The target is deoxypyrimidine-specific 5' nucleotidase type C protein (NT5C) from Comamonas.

Target sequence: MTSSKYGPNKLAEQCSRVIFLDFDGVLHPPRAIAGARPPLEPHEIRAGWPGTFQHLGILADLLQKHSNIAVVVSSSWRIFLNDAQLGELLAPIARWYGGSIGNPQIGRDVAIRAWLELNAITDYVVLDDKPKFFPGPPGSWPTLILCESETGISDISVQQKLRDWMNLHTDSMSTATEGELRLLGQEPQRAEPV

Starting nanobody, numbered sequentially along the chain: QLQLVESGGGLVQAGGSLRLSCTASGRAAIMGWFRQGPGKEREFVALIVIIRNKTYYADSVKGRFTISRDNAKNTLYLQMNSLKSEDTAVYYCAADTSKRGLSNNFQYWGKGTRVTVSS

All structures and outcomes here are computed predictions, and none has been measured.

## Candidate 1

What does mutating binder Tyr56 to Trp do?

Result: Predicted affinity increases, and this becomes the incumbent. Tyr rests against target Val110 and Arg113, while Trp also reaches Ala114 and Glu117. Broader coverage of this helix probably explains the gain.

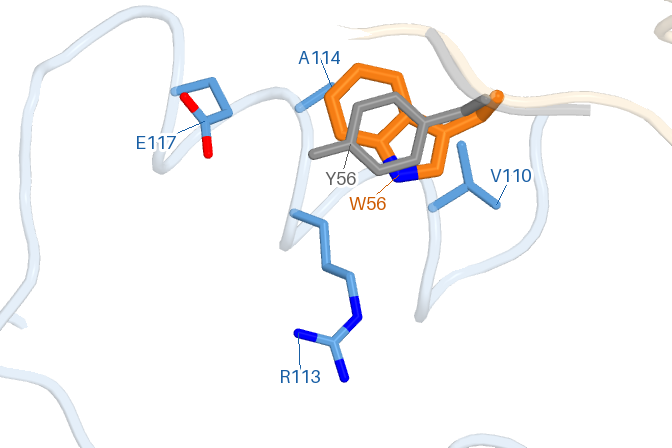
Tyr56 to Trp, with the old side chain gray, the new one orange, and target Val110, Arg113, Ala114 and Glu117 blue. Throughout, dashed lines are the polar contacts of just the one model drawn; the text follows the consensus of the predictions, so the two can differ.

## Candidate 2

How do binder Val49 to Tyr and Asn105 to Gln fare?

Result: They are predicted to destabilize the complex greatly, so the incumbent stays. Val49 sits against target Ala114, Glu117 and Leu118, and Asn105 against target Pro104. The candidate cannot be placed reliably, so crowding by the bulkier Tyr is only a guess.

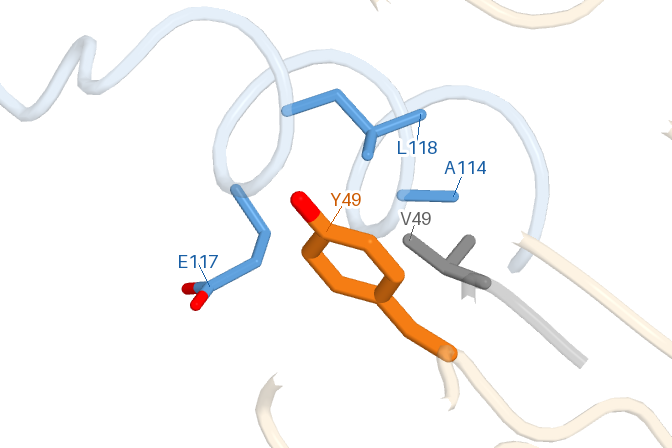
Val49 to Tyr, with target Ala114, Glu117 and Leu118.

## Candidate 3

What follows from binder Gly101 to Val and Asn105 to Leu?

Result: Predicted affinity is about unchanged, and the incumbent remains. The binder shifts, and position 105 leaves target Pro104. Both new side chains only graze the target, apparently burying little hydrophobic surface.

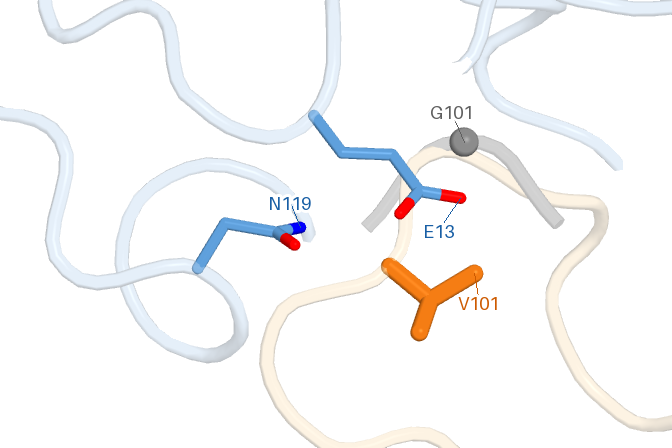
Gly101 to Val, with target Glu13 and Asn119.

## Candidate 4

What about binder Arg100 to Ser with Gly101 to Ala?

Result: The pair is predicted to be damaging and is dropped. Arg100 hydrogen-bonds to the target backbone and lies against target Glu13, Trp115 and Asn119. Neither small replacement holds a lasting contact, which may explain the loss.

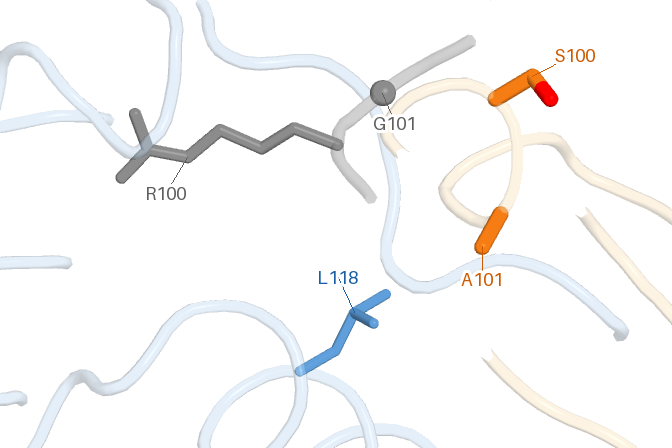
Arg100 to Ser and Gly101 to Ala, with target Leu118.

## Candidate 5

How does the complex respond to binder Leu47 to Pro and Gly101 to Lys?

Result: Predicted affinity decreases sharply, and the incumbent stands. Lys101 forms a salt bridge with target Asp83, but the binder moves and position 47 loses target Ile106. Proline may distort its framework strand, though its effect is not isolated.

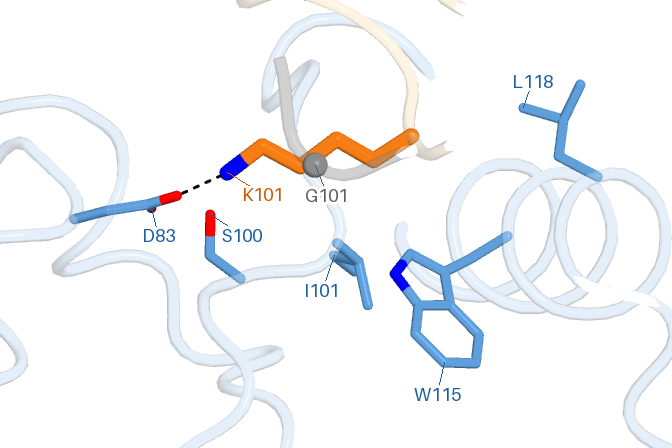
Gly101 to Lys, with target Asp83, Trp115 and Leu118.

## Candidate 6

What happens with binder Leu102 to Phe and Phe106 to Val?

Result: Together they are predicted to stabilize the complex, and both are carried forward. Leu102 only brushes target Asp83, whereas Phe102 makes a backbone-to-backbone hydrogen bond with target Asn103. Val106 gives up packing on target Asn103 and Ile106, while binder Arg52 gains a salt bridge to target Glu117. The loop may be better seated, but neither mutation can take sole credit.

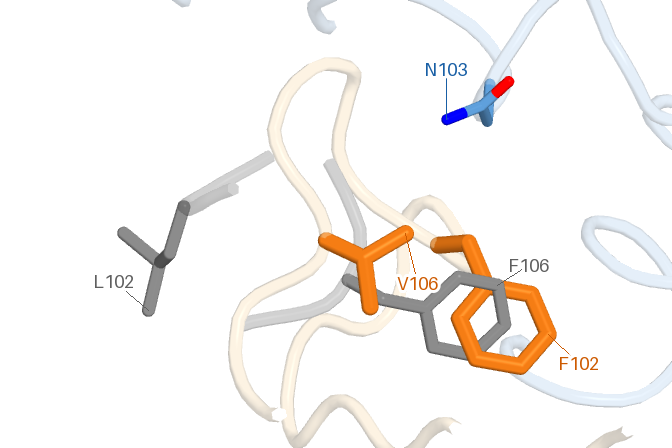
Leu102 to Phe and Phe106 to Val, with target Asn103.

## Candidate 7

Where do binder Trp56 to Tyr and Lys99 to His lead?

Result: Predicted affinity decreases, so neither is kept. Tyr56 hydrogen-bonds to target Glu117 but loses Ala114. His99 retains the backbone hydrogen bond to target Asn119 without Lys's packing there. Either loss could contribute.

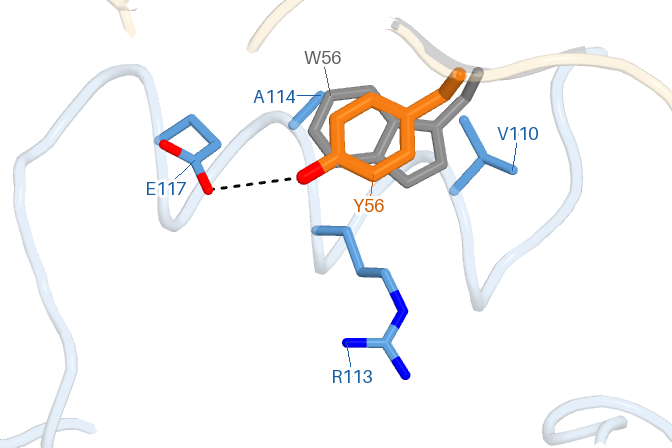
Trp56 to Tyr, with target Val110, Arg113, Ala114 and Glu117.

## Candidate 8

What if binder Trp56 to Tyr accompanies Phe102 to Leu?

Result: This is predicted to be severely damaging, and the incumbent holds. Tyr56 loses target Ala114 and Glu117, and binder Arg52 loses its salt bridge. Leu102 keeps the backbone bond to target Asn103, suggesting that this bond alone is insufficient.

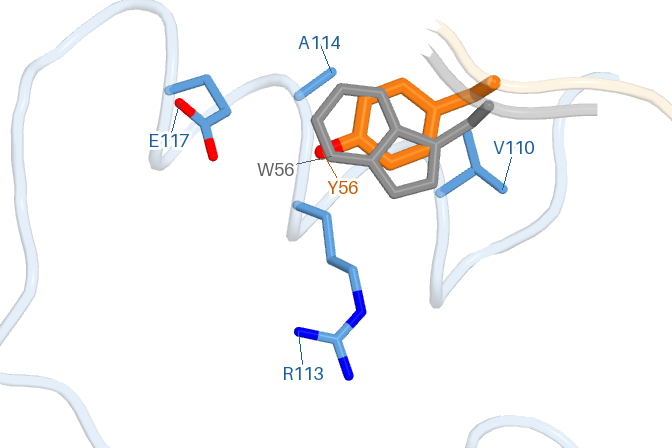
Trp56 to Tyr, with target Val110, Arg113, Ala114 and Glu117.

## Candidate 9

How does binder Arg52 to Tyr fare?

Result: It is predicted to destabilize the complex strongly and is discarded. Tyr still touches target Glu117 but, being uncharged, cannot form the salt bridge. Positive charge seems important here, although binder Arg100 also loses contacts.

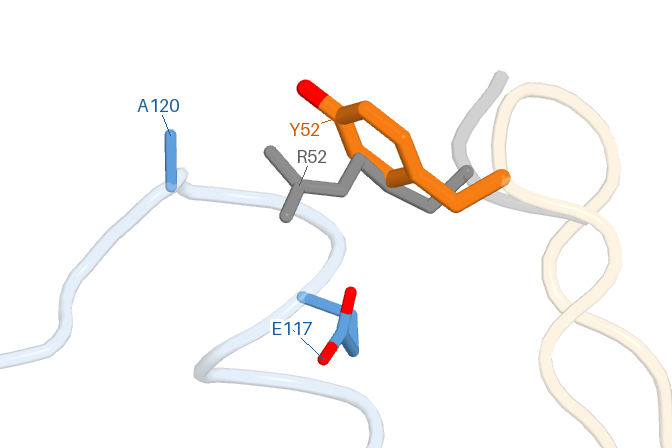
Arg52 to Tyr, with target Glu117 and Ala120.

## Candidate 10

What is the effect of binder Phe102 to Asn?

Result: Predicted affinity decreases steeply, so Phe stays. The binder shifts, losing the backbone bond to target Asn103 and the salt bridge to target Glu117. A small polar side chain may fail to support the loop's shape.

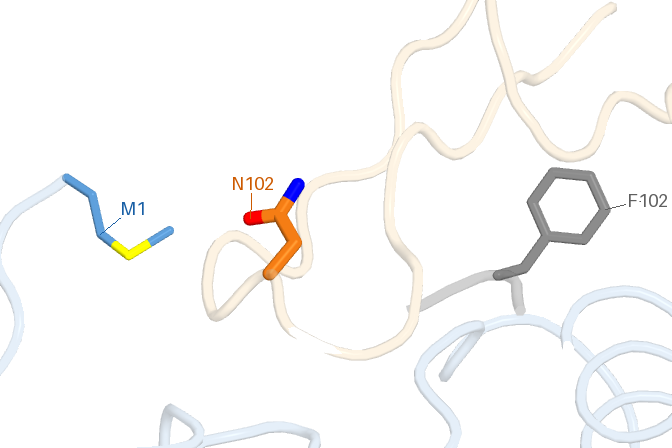
Phe102 to Asn, with target Met1.

## Candidate 11

What does binder Phe102 to Tyr do?

Result: It too is predicted to be highly damaging and is rejected. One added hydroxyl displaces the binder and costs the same two bonds. The position apparently needs a nonpolar side chain, since an aromatic ring alone does not suffice.

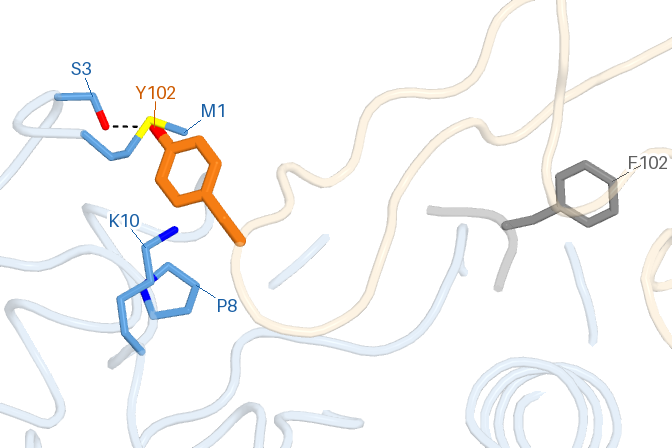
Phe102 to Tyr, with target Met1, Ser3, Pro8 and Lys10.

## Candidate 12

How does binder Ser103 to Tyr compare?

Result: The mutation is predicted to destabilize the complex, so Ser remains. Tyr leans on target Asp83 but forfeits a backbone hydrogen bond to target Asn103, and binder Arg100 loses target Ser100. The large ring may disturb this polar network.

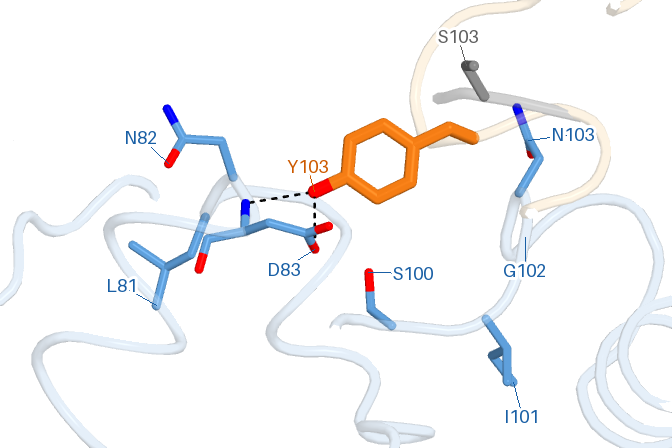
Ser103 to Tyr, with target Asp83, Ser100 and Asn103.

## Candidate 13

What comes of binder Arg100 to Lys and Asn105 to Pro?

Result: The pair is predicted to be advantageous, giving a new incumbent. Lys keeps the salt bridge to target Asp83 and hydrogen bonds to target Ser100 and Gly102, without Arg's close approach to positively charged target Arg78. Pro105 skims target Asn103, and binder Phe102 now meets target Ile106. Reduced repulsion, a stiffer loop or both could be responsible.

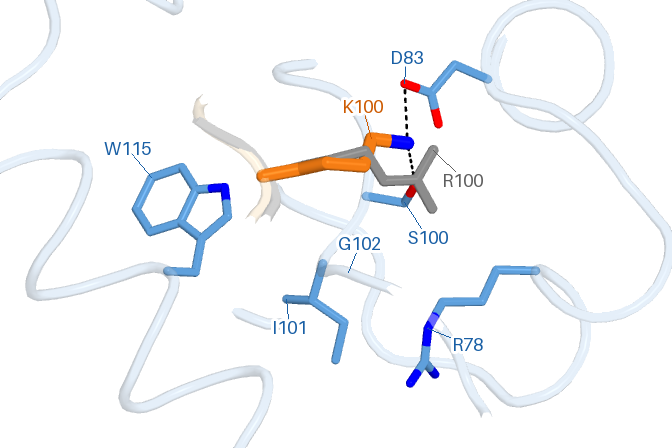
Arg100 to Lys, with target Arg78, Asp83, Ser100 and Gly102.

## Candidate 14

What do binder Ser98 to Gln and Gly101 to Ser bring?

Result: They are predicted to be tolerated, without displacing the incumbent. Gln98 finds no stable partner, while Ser101 hydrogen-bonds to the backbone of target Ile101, Asn103, Ala111 and Trp115. Binder Lys100 loses its hydrogen bonds, perhaps cancelling the gain.

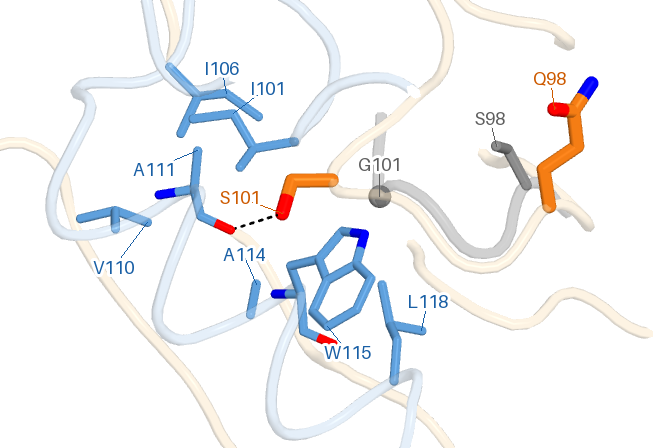
Gly101 to Ser and Ser98 to Gln, with target Ile101, Ala111, Trp115 and Leu118.

## Candidate 15

What happens with binder Asn104 to Ser?

Result: Predicted affinity stays about level, and Asn is retained. Packing against target Asn103 and Pro104 gives way to a hydrogen bond with Asn103, seemingly an even trade.

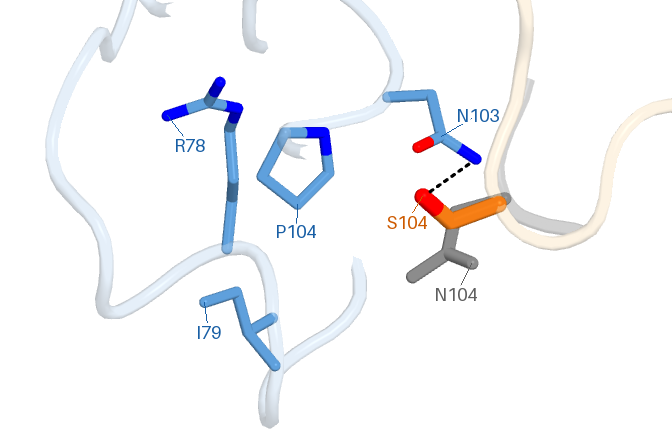
Asn104 to Ser, with target Arg78, Ile79, Asn103 and Pro104.

## Candidate 16

How do binder Arg52 to Lys and Trp56 to Phe perform?

Result: The pair is predicted to be tolerated but is not adopted. Lys preserves the salt bridge to target Glu117, and Phe covers target Val110, Arg113 and Glu117 as Trp does. Conserving charge and aromatic packing appears sufficient.

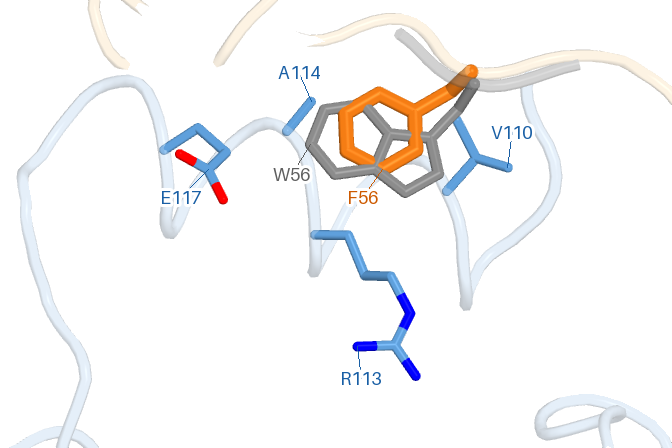
Trp56 to Phe, with target Val110, Arg113, Ala114 and Glu117.

## Candidate 17

What does binder Trp56 to Tyr do alone?

Result: Predicted affinity is essentially unchanged, and Trp stays. Both rings cover target Val110, Arg113 and Glu117, with Tyr adding a hydrogen bond to Glu117. The incumbent's Trp no longer reaches target Ala114, which may explain why its earlier advantage disappears.

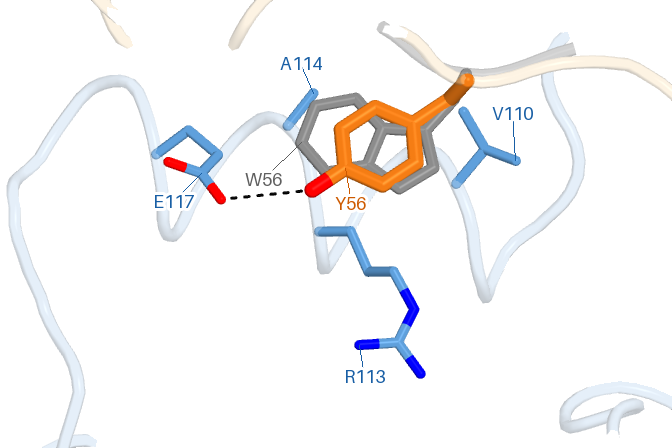
Trp56 to Tyr, with target Val110, Arg113, Ala114 and Glu117.

## What the predictions favor

Candidate 13 is best overall, with predicted affinity far above the starting nanobody's. It carries Tyr56 to Trp, Arg100 to Lys, Leu102 to Phe, Asn105 to Pro and Phe106 to Val.

Final sequence: QLQLVESGGGLVQAGGSLRLSCTASGRAAIMGWFRQGPGKEREFVALIVIIRNKTWYADSVKGRFTISRDNAKNTLYLQMNSLKSEDTAVYYCAADTSKKGFSNPVQYWGKGTRVTVSS

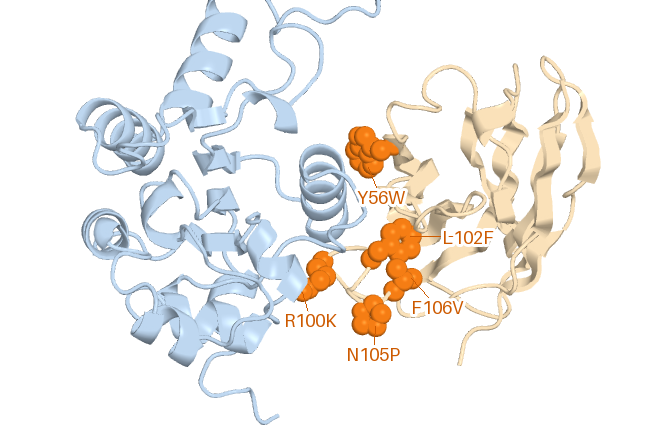
The final complex, with the target pale blue, the binder pale orange and mutated side chains as orange spheres.

The predictions favor a hydrophobic surface of binder Phe34, Phe44 and Leu47 over target Ile106 and Val110. Along the target helix, they favor compact Val at binder position 49, an aromatic ring at 56, and a positive charge at 52 facing target Glu117.

In the binder's long loop, they favor Lys100 paired with target Asp83 and clear of target Arg78. Nonpolar Phe102 and small Ser103 supply backbone hydrogen bonds to target Asn103. Binder Pro105 and Val106 are supported only as parts of paired mutations.

The predictions argue against removing the charge at binder position 52, adding polarity at 102 or placing a large ring at 103. Pro47, Tyr49 and a short side chain at 100 also look risky in the binder, though each appears only alongside another mutation.